Student: The target is lipid-A-disaccharide synthase from Acetobacteraceae, possibly one domain of it.

Target sequence: MQRVFYERKMVENTPQPLIWILAGEASGDVLGARLMHAIRAQNPTIRFAGVGGPRMEEEGLQSLFPMRDLAVMGLVEILPRIRALSARLDQAVTHIKAVKPDLVVTIDSPGFTLRLLRRIAGLGVLRVHYVAPKYGRGGNSG

Starting nanobody, numbered sequentially: DVQLQASGGGSVQAGGSLRLSCVASQNISNFFSMGWYRQVPGSQRERVALILGELTGYAGSVEGRFTISRDNAKNSIYLQMNNLKPEDSAVYYCRAGRWFLYWGQGTQVTVSS

Folding the sequences together gives this model.
Amino acid sequence: MQRVFYERKMVENTPQPLIWILAGEASGDVLGARLMHAIRAQNPTIRFAGVGGPRMEEEGLQSLFPMRDLAVMGLVEILPRIRALSARLDQAVTHIKAVKPDLVVTIDSPGFTLRLLRRIAGLGVLRVHYVAPKYGRGGNSG
Amino acid sequence: DVQLQASGGGSVQAGGSLRLSCVASQNISNFFSMGWYRQVPGSQRERVALILGELTGYAGSVEGRFTISRDNAKNSIYLQMNNLKPEDSAVYYCRAGRWFLYWGQGTQVTVSS
Repeated sequence: MQRVFYERKMVENTPQPLIWILAGEASGDVLGARLMHAIRAQNPTIRFAGVGGPRMEEEGLQSLFPMRDLAVMGLVEILPRIRALSARLDQAVTHIKAVKPDLVVTIDSPGFTLRLLRRIAGLGVLRVHYVAPKYGRGGNSG
Repeated sequence: DVQLQASGGGSVQAGGSLRLSCVASQNISNFFSMGWYRQVPGSQRERVALILGELTGYAGSVEGRFTISRDNAKNSIYLQMNNLKPEDSAVYYCRAGRWFLYWGQGTQVTVSS
């Protein structure tokens, strides 16, 4: 009872924290879901937005578009894929501008996530990029 | 209510370092959000660095140069600022809490060429 009342008062007087989170592939979806679960256990008032798969949706994420749209298939069919990825990048940037998250978390999928991070660098949002251990030396970026 | 006291500002030449401190009036071990912001006169206050639970994030302009940290024993939140540039000159503010988020008073950082 007191905790629920306390949280309602905070929402009215202080903006509720928002994390914009993105996973581009199944391994990132699992890691993202575990992260979301751990954060919500620490602070249940945290909200999430962004892009994820079934595991992150089970944790309450309403994905902006299907995570599979970030998949890249071979170099031979590049132009339609580039246009589709560019449209999803624009959608993500537009959404980040609209919701003004406290933190943007990107997990795996370095081609798309690095482009996203570049596009939002001047927007005053804070960023962290997580690279899965299977690619080795990505562990000290944040 | 939590009171936050920011300090450690000052003047430094470009390439130098400063460490900002933010001391809380309460135990910070259960704080979820701990962050630093900065403001140049005539502009809106901008985010610099943030701890949200186990996540730590930085503005792109300071990434690799600034490090946010906490020391629960001293009820303190720090911003280590290395390789300072003139564009880092601003009033720096801390903001922190568990459920309610509180602002500290500003501390001026001035970086000369």

Tutor: Every structure and binding outcome here comes from a model, and none is measured.

Student: Which way does affinity move with the binder mutations Leu50 to Ile and Phe100 to His?

Tutor: Predicted affinity stays about level, so the start remains the baseline. Ile50 in CDR2 rests against target Leu126 as leucine does, a like-for-like hydrophobic exchange. Neither residue at CDR3 position 100 holds a consistent contact.

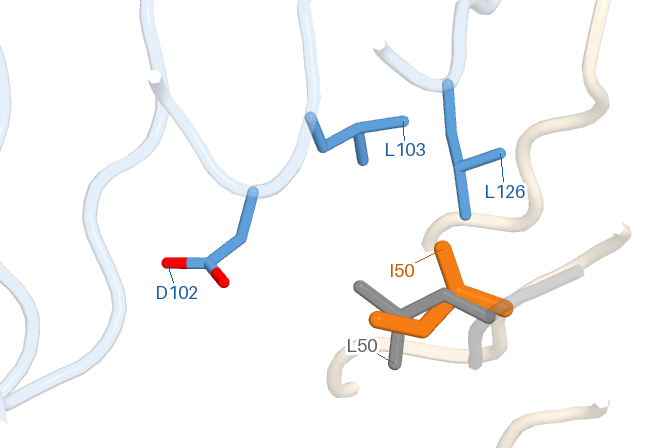
Leu50 to Ile near target Asp102, Leu103 and Leu126, with the old side chain gray, the new orange and target residues blue. Here and below, any dashes link polar atoms that lie close in one sampled model; a bond that most other predictions lack is treated as absent in the text.

Student: Is binding worse or better with Tyr58 to Arg and Leu101 to Pro?

Tutor: Far worse, in the prediction, with no reliable placement of the binder. In the baseline, Tyr58 hydrogen-bonds backbone to backbone with target Arg127, and Leu101 touches target Thr14. Arginine might repel Arg127, or proline might distort CDR3.

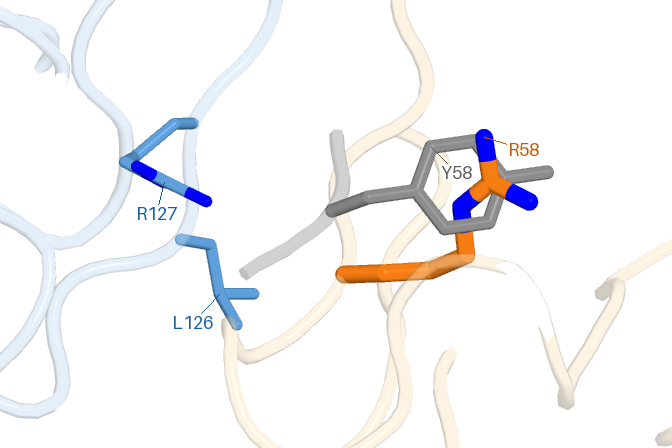
Tyr58 to Arg near target Leu126 and Arg127.

Student: Do Trp99 to Tyr and Leu101 to Tyr impair binding?

Tutor: No, predicted binding improves, and this mutant becomes the baseline. Position 99 trades target Asn43 and Pro44 for Thr45, while 101 keeps target Thr14 and adds Pro17. Binder Arg98 also gains a hydrogen bond to the backbone of target Gln42. Tyrosines, with a ring and a hydroxyl, plausibly suit these partly polar loops.

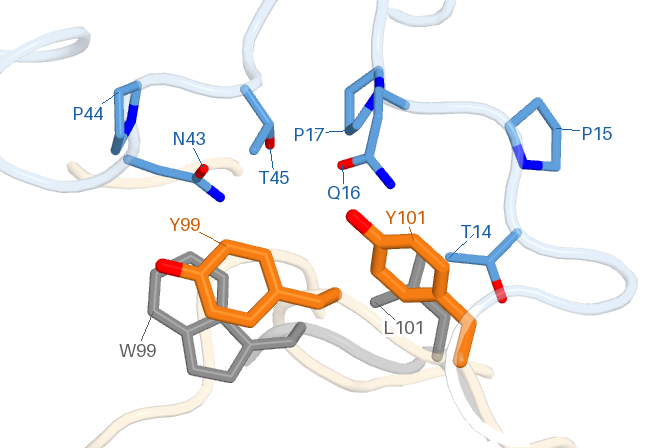
Trp99 to Tyr and Leu101 to Tyr near target Thr14, Pro17, Asn43, Pro44 and Thr45.

Student: Do Glu54 to Gln and Thr56 to Ile weaken or strengthen the association?

Tutor: They are predicted to strengthen it, and both join the baseline. In CDR2, Gln54 keeps glutamate's contact with target Leu35. Position 56 gives up a backbone hydrogen bond to target Asn140 and only grazes Val128. Removing a charge beside leucine may help, but the contacts don't clearly explain the gain.

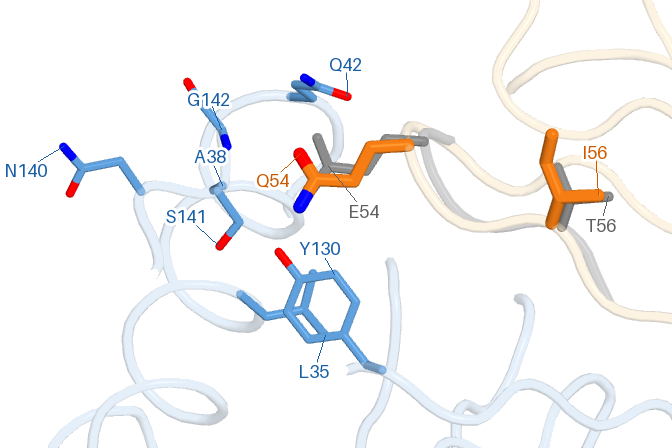
Glu54 to Gln and Thr56 to Ile near target Leu35, Tyr130 and Asn140.

Student: After Leu55 to Phe, Tyr58 to Phe and Tyr101 to Asp, does binding go down?

Tutor: Yes, predicted binding falls steeply, and the model finds no convincing complex. Baseline Leu55 nestles among target Leu35, Ile39 and Leu103, where a ring may not fit. Aspartate also removes the ring lying against target Pro17. Phe58 could in principle keep its backbone bond, but no mutation is isolated.

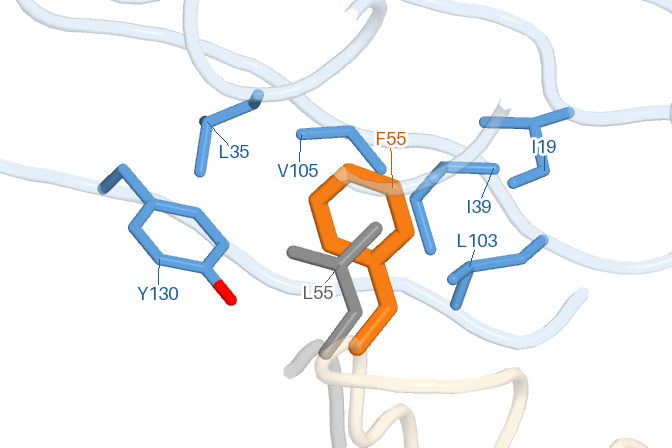
Leu55 to Phe near target Leu35, Ile39 and Leu103.

Student: Where does affinity go with Arg95 to Leu, Arg98 to Leu and Tyr102 to Arg, all in CDR3?

Tutor: Sharply downward, by prediction, and the binder shifts. Leu98 cannot donate arginine's hydrogen bond to target Gln42 and merely brushes Pro17, Asn43 and Ile46. Position 95 loses a faint touch on target Thr14, and 102 is unengaged either way. Binder Leu50 and Tyr99 also part from target Asp102 and Thr45, respectively.

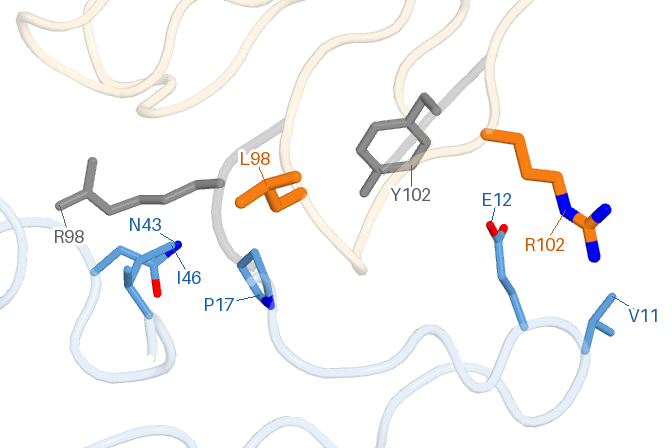
Arg98 to Leu and Tyr102 to Arg near target Glu12, Pro17, Asn43 and Ile46, with the old binder overlaid on the new pose.

Student: Is binding better or worse with Phe32 to Leu and Arg98 to Tyr?

Tutor: Predicted binding is worse. Phe32 in CDR1 spans target Ile39, Gln42, Asn43 and Ile46; the smaller leucine gives up Ile39 and Gln42, though it reaches Pro17. Tyr98 loses the hydrogen bond to target Gln42, and binder Gln54, Tyr99 and Tyr101 lose contacts too. Either mutation could loosen the hold on this helix end.

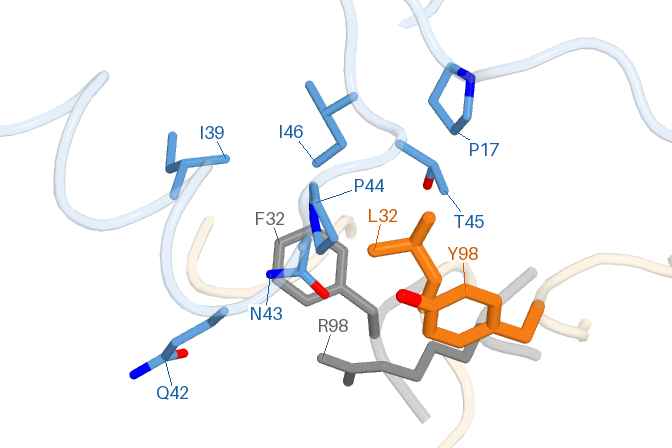
Phe32 to Leu and Arg98 to Tyr near target Pro17, Ile39, Gln42, Asn43 and Ile46.

Student: Do Gln54 to Asn and Arg98 to Asn harm binding?

Tutor: Yes, the model expects severe harm. Asn54 leaves target Leu35 and just skims Gln42. Asn98 loses the bond to target Gln42 and only grazes Gln16. Both remain polar but are shorter, which suggests that reach matters.

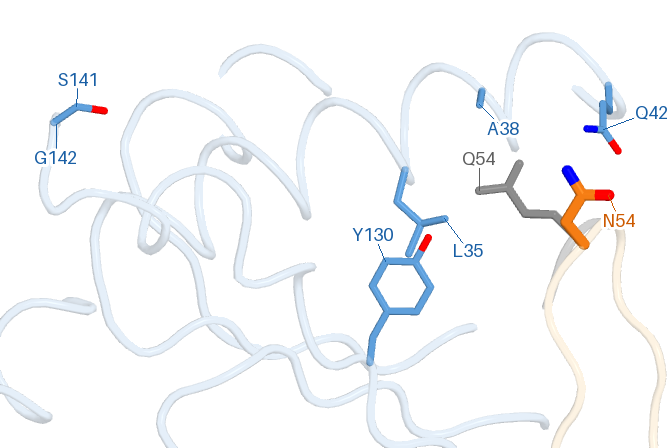
Gln54 to Asn near target Leu35, Ala38 and Gln42.

Student: Do Met34 to Leu and Gly53 to Ser strengthen or weaken the association?

Tutor: Neither, in the prediction, so the baseline stands. CDR1 position 34 stays out of the interface. Where glycine hardly meets the target, Ser53 touches Ile39 and hydrogen-bonds to Gln42. Binder Tyr99 gains target Asn43 but loses a backbone hydrogen bond to Gln16, perhaps cancelling the benefit.

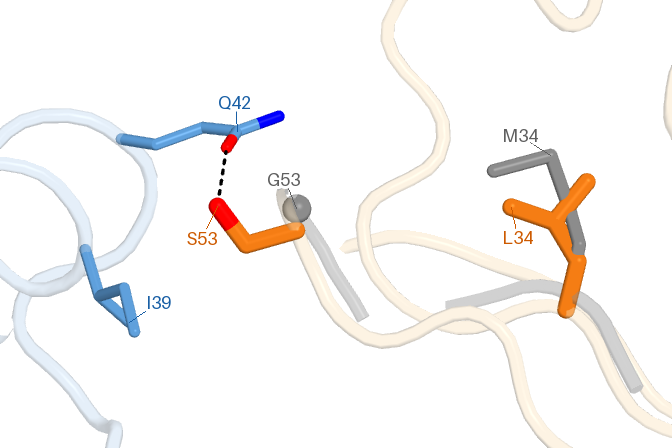
Gly53 to Ser and Met34 to Leu, with target Ile39 and Gln42.

Student: Does binding drop after Gly53 to Ile and Tyr58 to Trp?

Tutor: Yes, predicted binding drops heavily, leaving no trustworthy pose. Isoleucine may crowd the space beside target Gln42 that accepts serine, or tryptophan may disturb the backbone pairing with target Arg127.

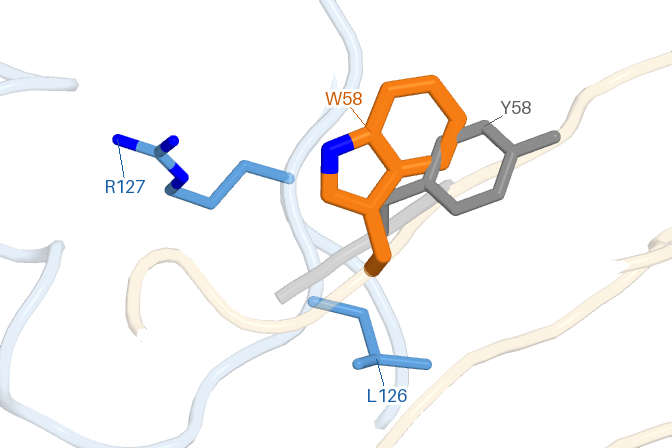
Tyr58 to Trp near target Leu126 and Arg127.

Student: Which way does affinity move with Leu50 to Ile, Arg95 to Trp and Arg98 to Lys?

Tutor: Upward, the model predicts, and all three enter the baseline. Lys98, still long and positive, keeps the hydrogen bond to target Gln42 and adds contact with Asn43. Ile50 retains target Leu126 and exchanges Asp102 for the hydrophobic Leu103, while binder Leu55 gains target Tyr130. Trp95 has no lasting contact. Ile50 brought no gain in its earlier pairing, so the credit stays with the combination.

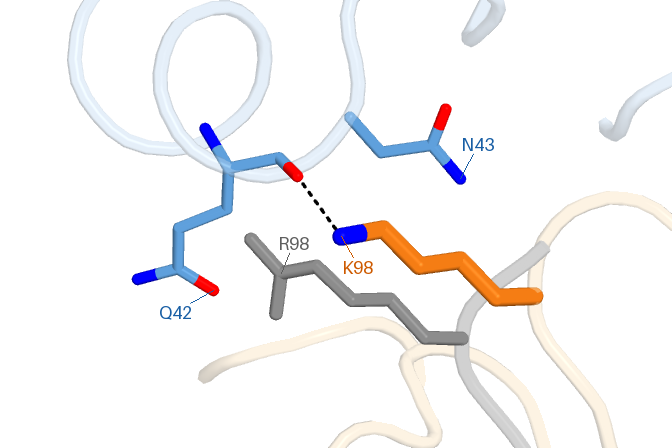
Arg98 to Lys near target Gln42 and Asn43.

Student: Is binding worse or better with Leu55 to Asn and Ile56 to Tyr?

Tutor: Much worse, as modelled, with no dependable placement. Asparagine puts a polar amide where leucine meets target Leu35, Ile39, Leu103 and Tyr130, probably a poor exchange. Ile56 only skims target Arg127 and Val128, though tyrosine's bulk could also contribute.

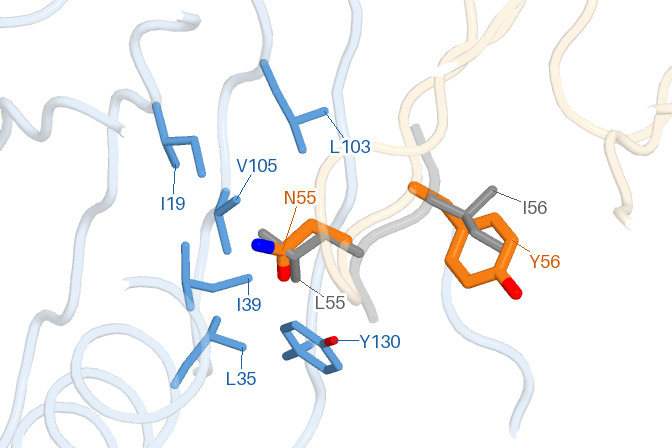
Leu55 to Asn and Ile56 to Tyr near target Leu35, Ile39, Leu103 and Tyr130, with the mutant overlaid on the earlier pose.

Student: Do Gly53 to Glu and Ile56 to Lys impair binding?

Tutor: Yes, predicted binding suffers greatly. Glu53 turns a light touch on target Ile39 into a firm one, placing charge against a hydrophobic residue. Lys56 remains peripheral, near the like-charged target Arg127. Binder Lys98 loses target Gln42 and Asn43, and Tyr99 its bond to target Gln16, so the disturbance seems to spread into CDR3.

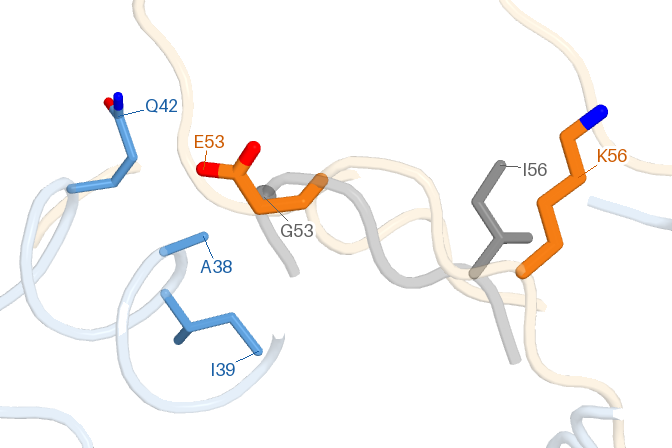
Gly53 to Glu and Ile56 to Lys, with target Ala38, Ile39 and Gln42.

Student: Do Ile56 to Leu and Tyr102 to Phe weaken or strengthen the association?

Tutor: Neither, as computed, and the baseline is kept. Leu56 brushes target Arg127 and Val128 as isoleucine does. Position 102 moves from target Lys9 to Phe5, while binder Trp103 picks up Lys9. These edge positions apparently tolerate conservative swaps.

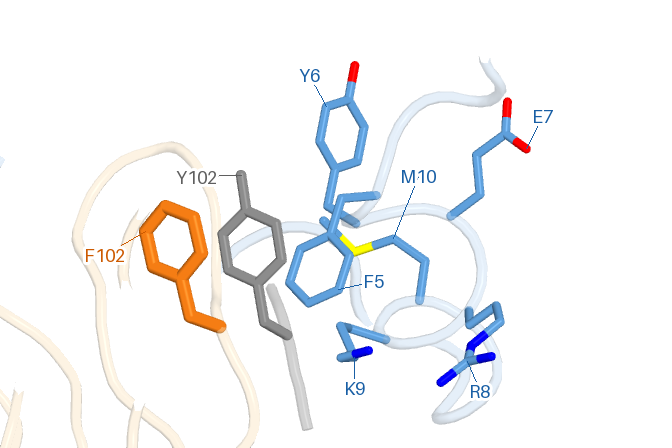
Tyr102 to Phe near target Phe5 and Lys9.

Student: After Tyr58 to Asn and Tyr99 to Ile, does binding go down?

Tutor: Yes, the prediction goes down. Asn58 preserves the backbone bond with target Arg127, which evidently needs no ring. Ile99 loses tyrosine's backbone bond to target Gln16 and only grazes Thr14 and Thr45. That makes position 99 the likelier cause, although binder Tyr101 gains target Met10.

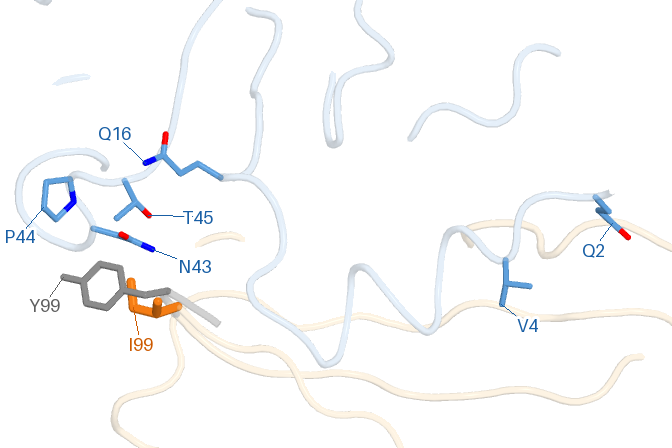
Tyr99 to Ile near target Gln16 and Thr45.

Student: Where does affinity go with Gly57 to Tyr and Trp95 to Tyr?

Tutor: Far downward in the prediction, without a credible complex. Gly57 lies lightly against target Leu103, Leu126, Arg127 and Val128, probably leaving no room for a ring. Trp95 has no stable contact to lose, though it could shape CDR3.

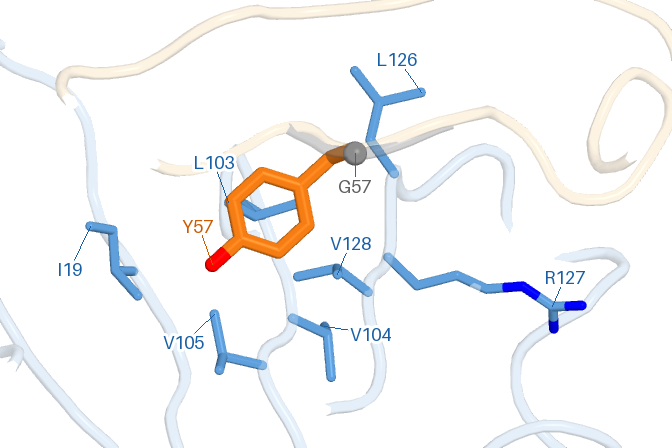
Gly57 to Tyr near target Leu103, Leu126, Arg127 and Val128, with the mutant overlaid on the earlier pose.

Student: Is binding better or worse with Ala59 to Phe and Phe100 to Leu?

Tutor: Predicted binding is far worse, and the binder's placement is uncertain. Ala59 just reaches target Val125 and Leu126, so phenylalanine might obstruct the neighboring backbone pairing. Leu100 also removes the ring resting on target Met10.

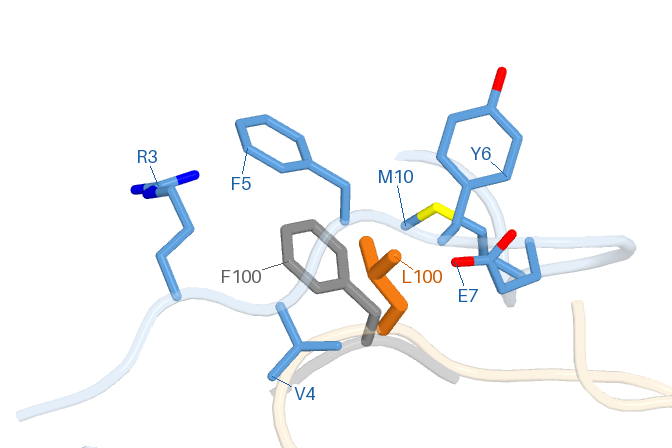
Phe100 to Leu near target Phe5 and Met10, with the mutant overlaid on the earlier pose.

Student: Which design is best overall?

Tutor: The one carrying Leu50 to Ile, Glu54 to Gln, Thr56 to Ile, Arg95 to Trp, Arg98 to Lys, Trp99 to Tyr and Leu101 to Tyr. Its predicted binding is far better than the start's, with a confidently modelled interface.

Final sequence: DVQLQASGGGSVQAGGSLRLSCVASQNISNFFSMGWYRQVPGSQRERVAIILGQLIGYAGSVEGRFTISRDNAKNSIYLQMNNLKPEDSAVYYCWAGKYFYYWGQGTQVTVSS

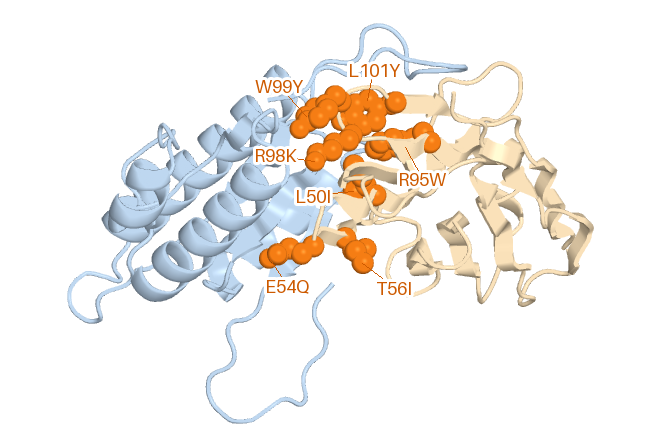
The final complex, with the target pale blue, the binder pale orange and side chains that differ from the start as orange spheres.

Student: What does this target want from a binder?

Tutor: The predictions favor aliphatic side chains at binder positions 50, 52 and 55, covering the hydrophobic surface around target Leu103, with Phe32 against target Ile39 and Ile46, and Gln54 reaching target Leu35. Binder position 58 pairs its backbone with target Arg127, while framework Arg47 and Glu63 form salt bridges with target Asp102 and Arg127, respectively.

In CDR3, they favor a long, positive donor at 98 for the backbone of target Gln42, and tyrosines at 99 and 101 for target Gln16, Pro17 and Thr45. They disfavor bulk at binder positions 53, 57 and 59, a ring or polar group at 55, and loss of the hydrogen bond at 98. Because the mutations always come in groups, each single-position preference remains an inference.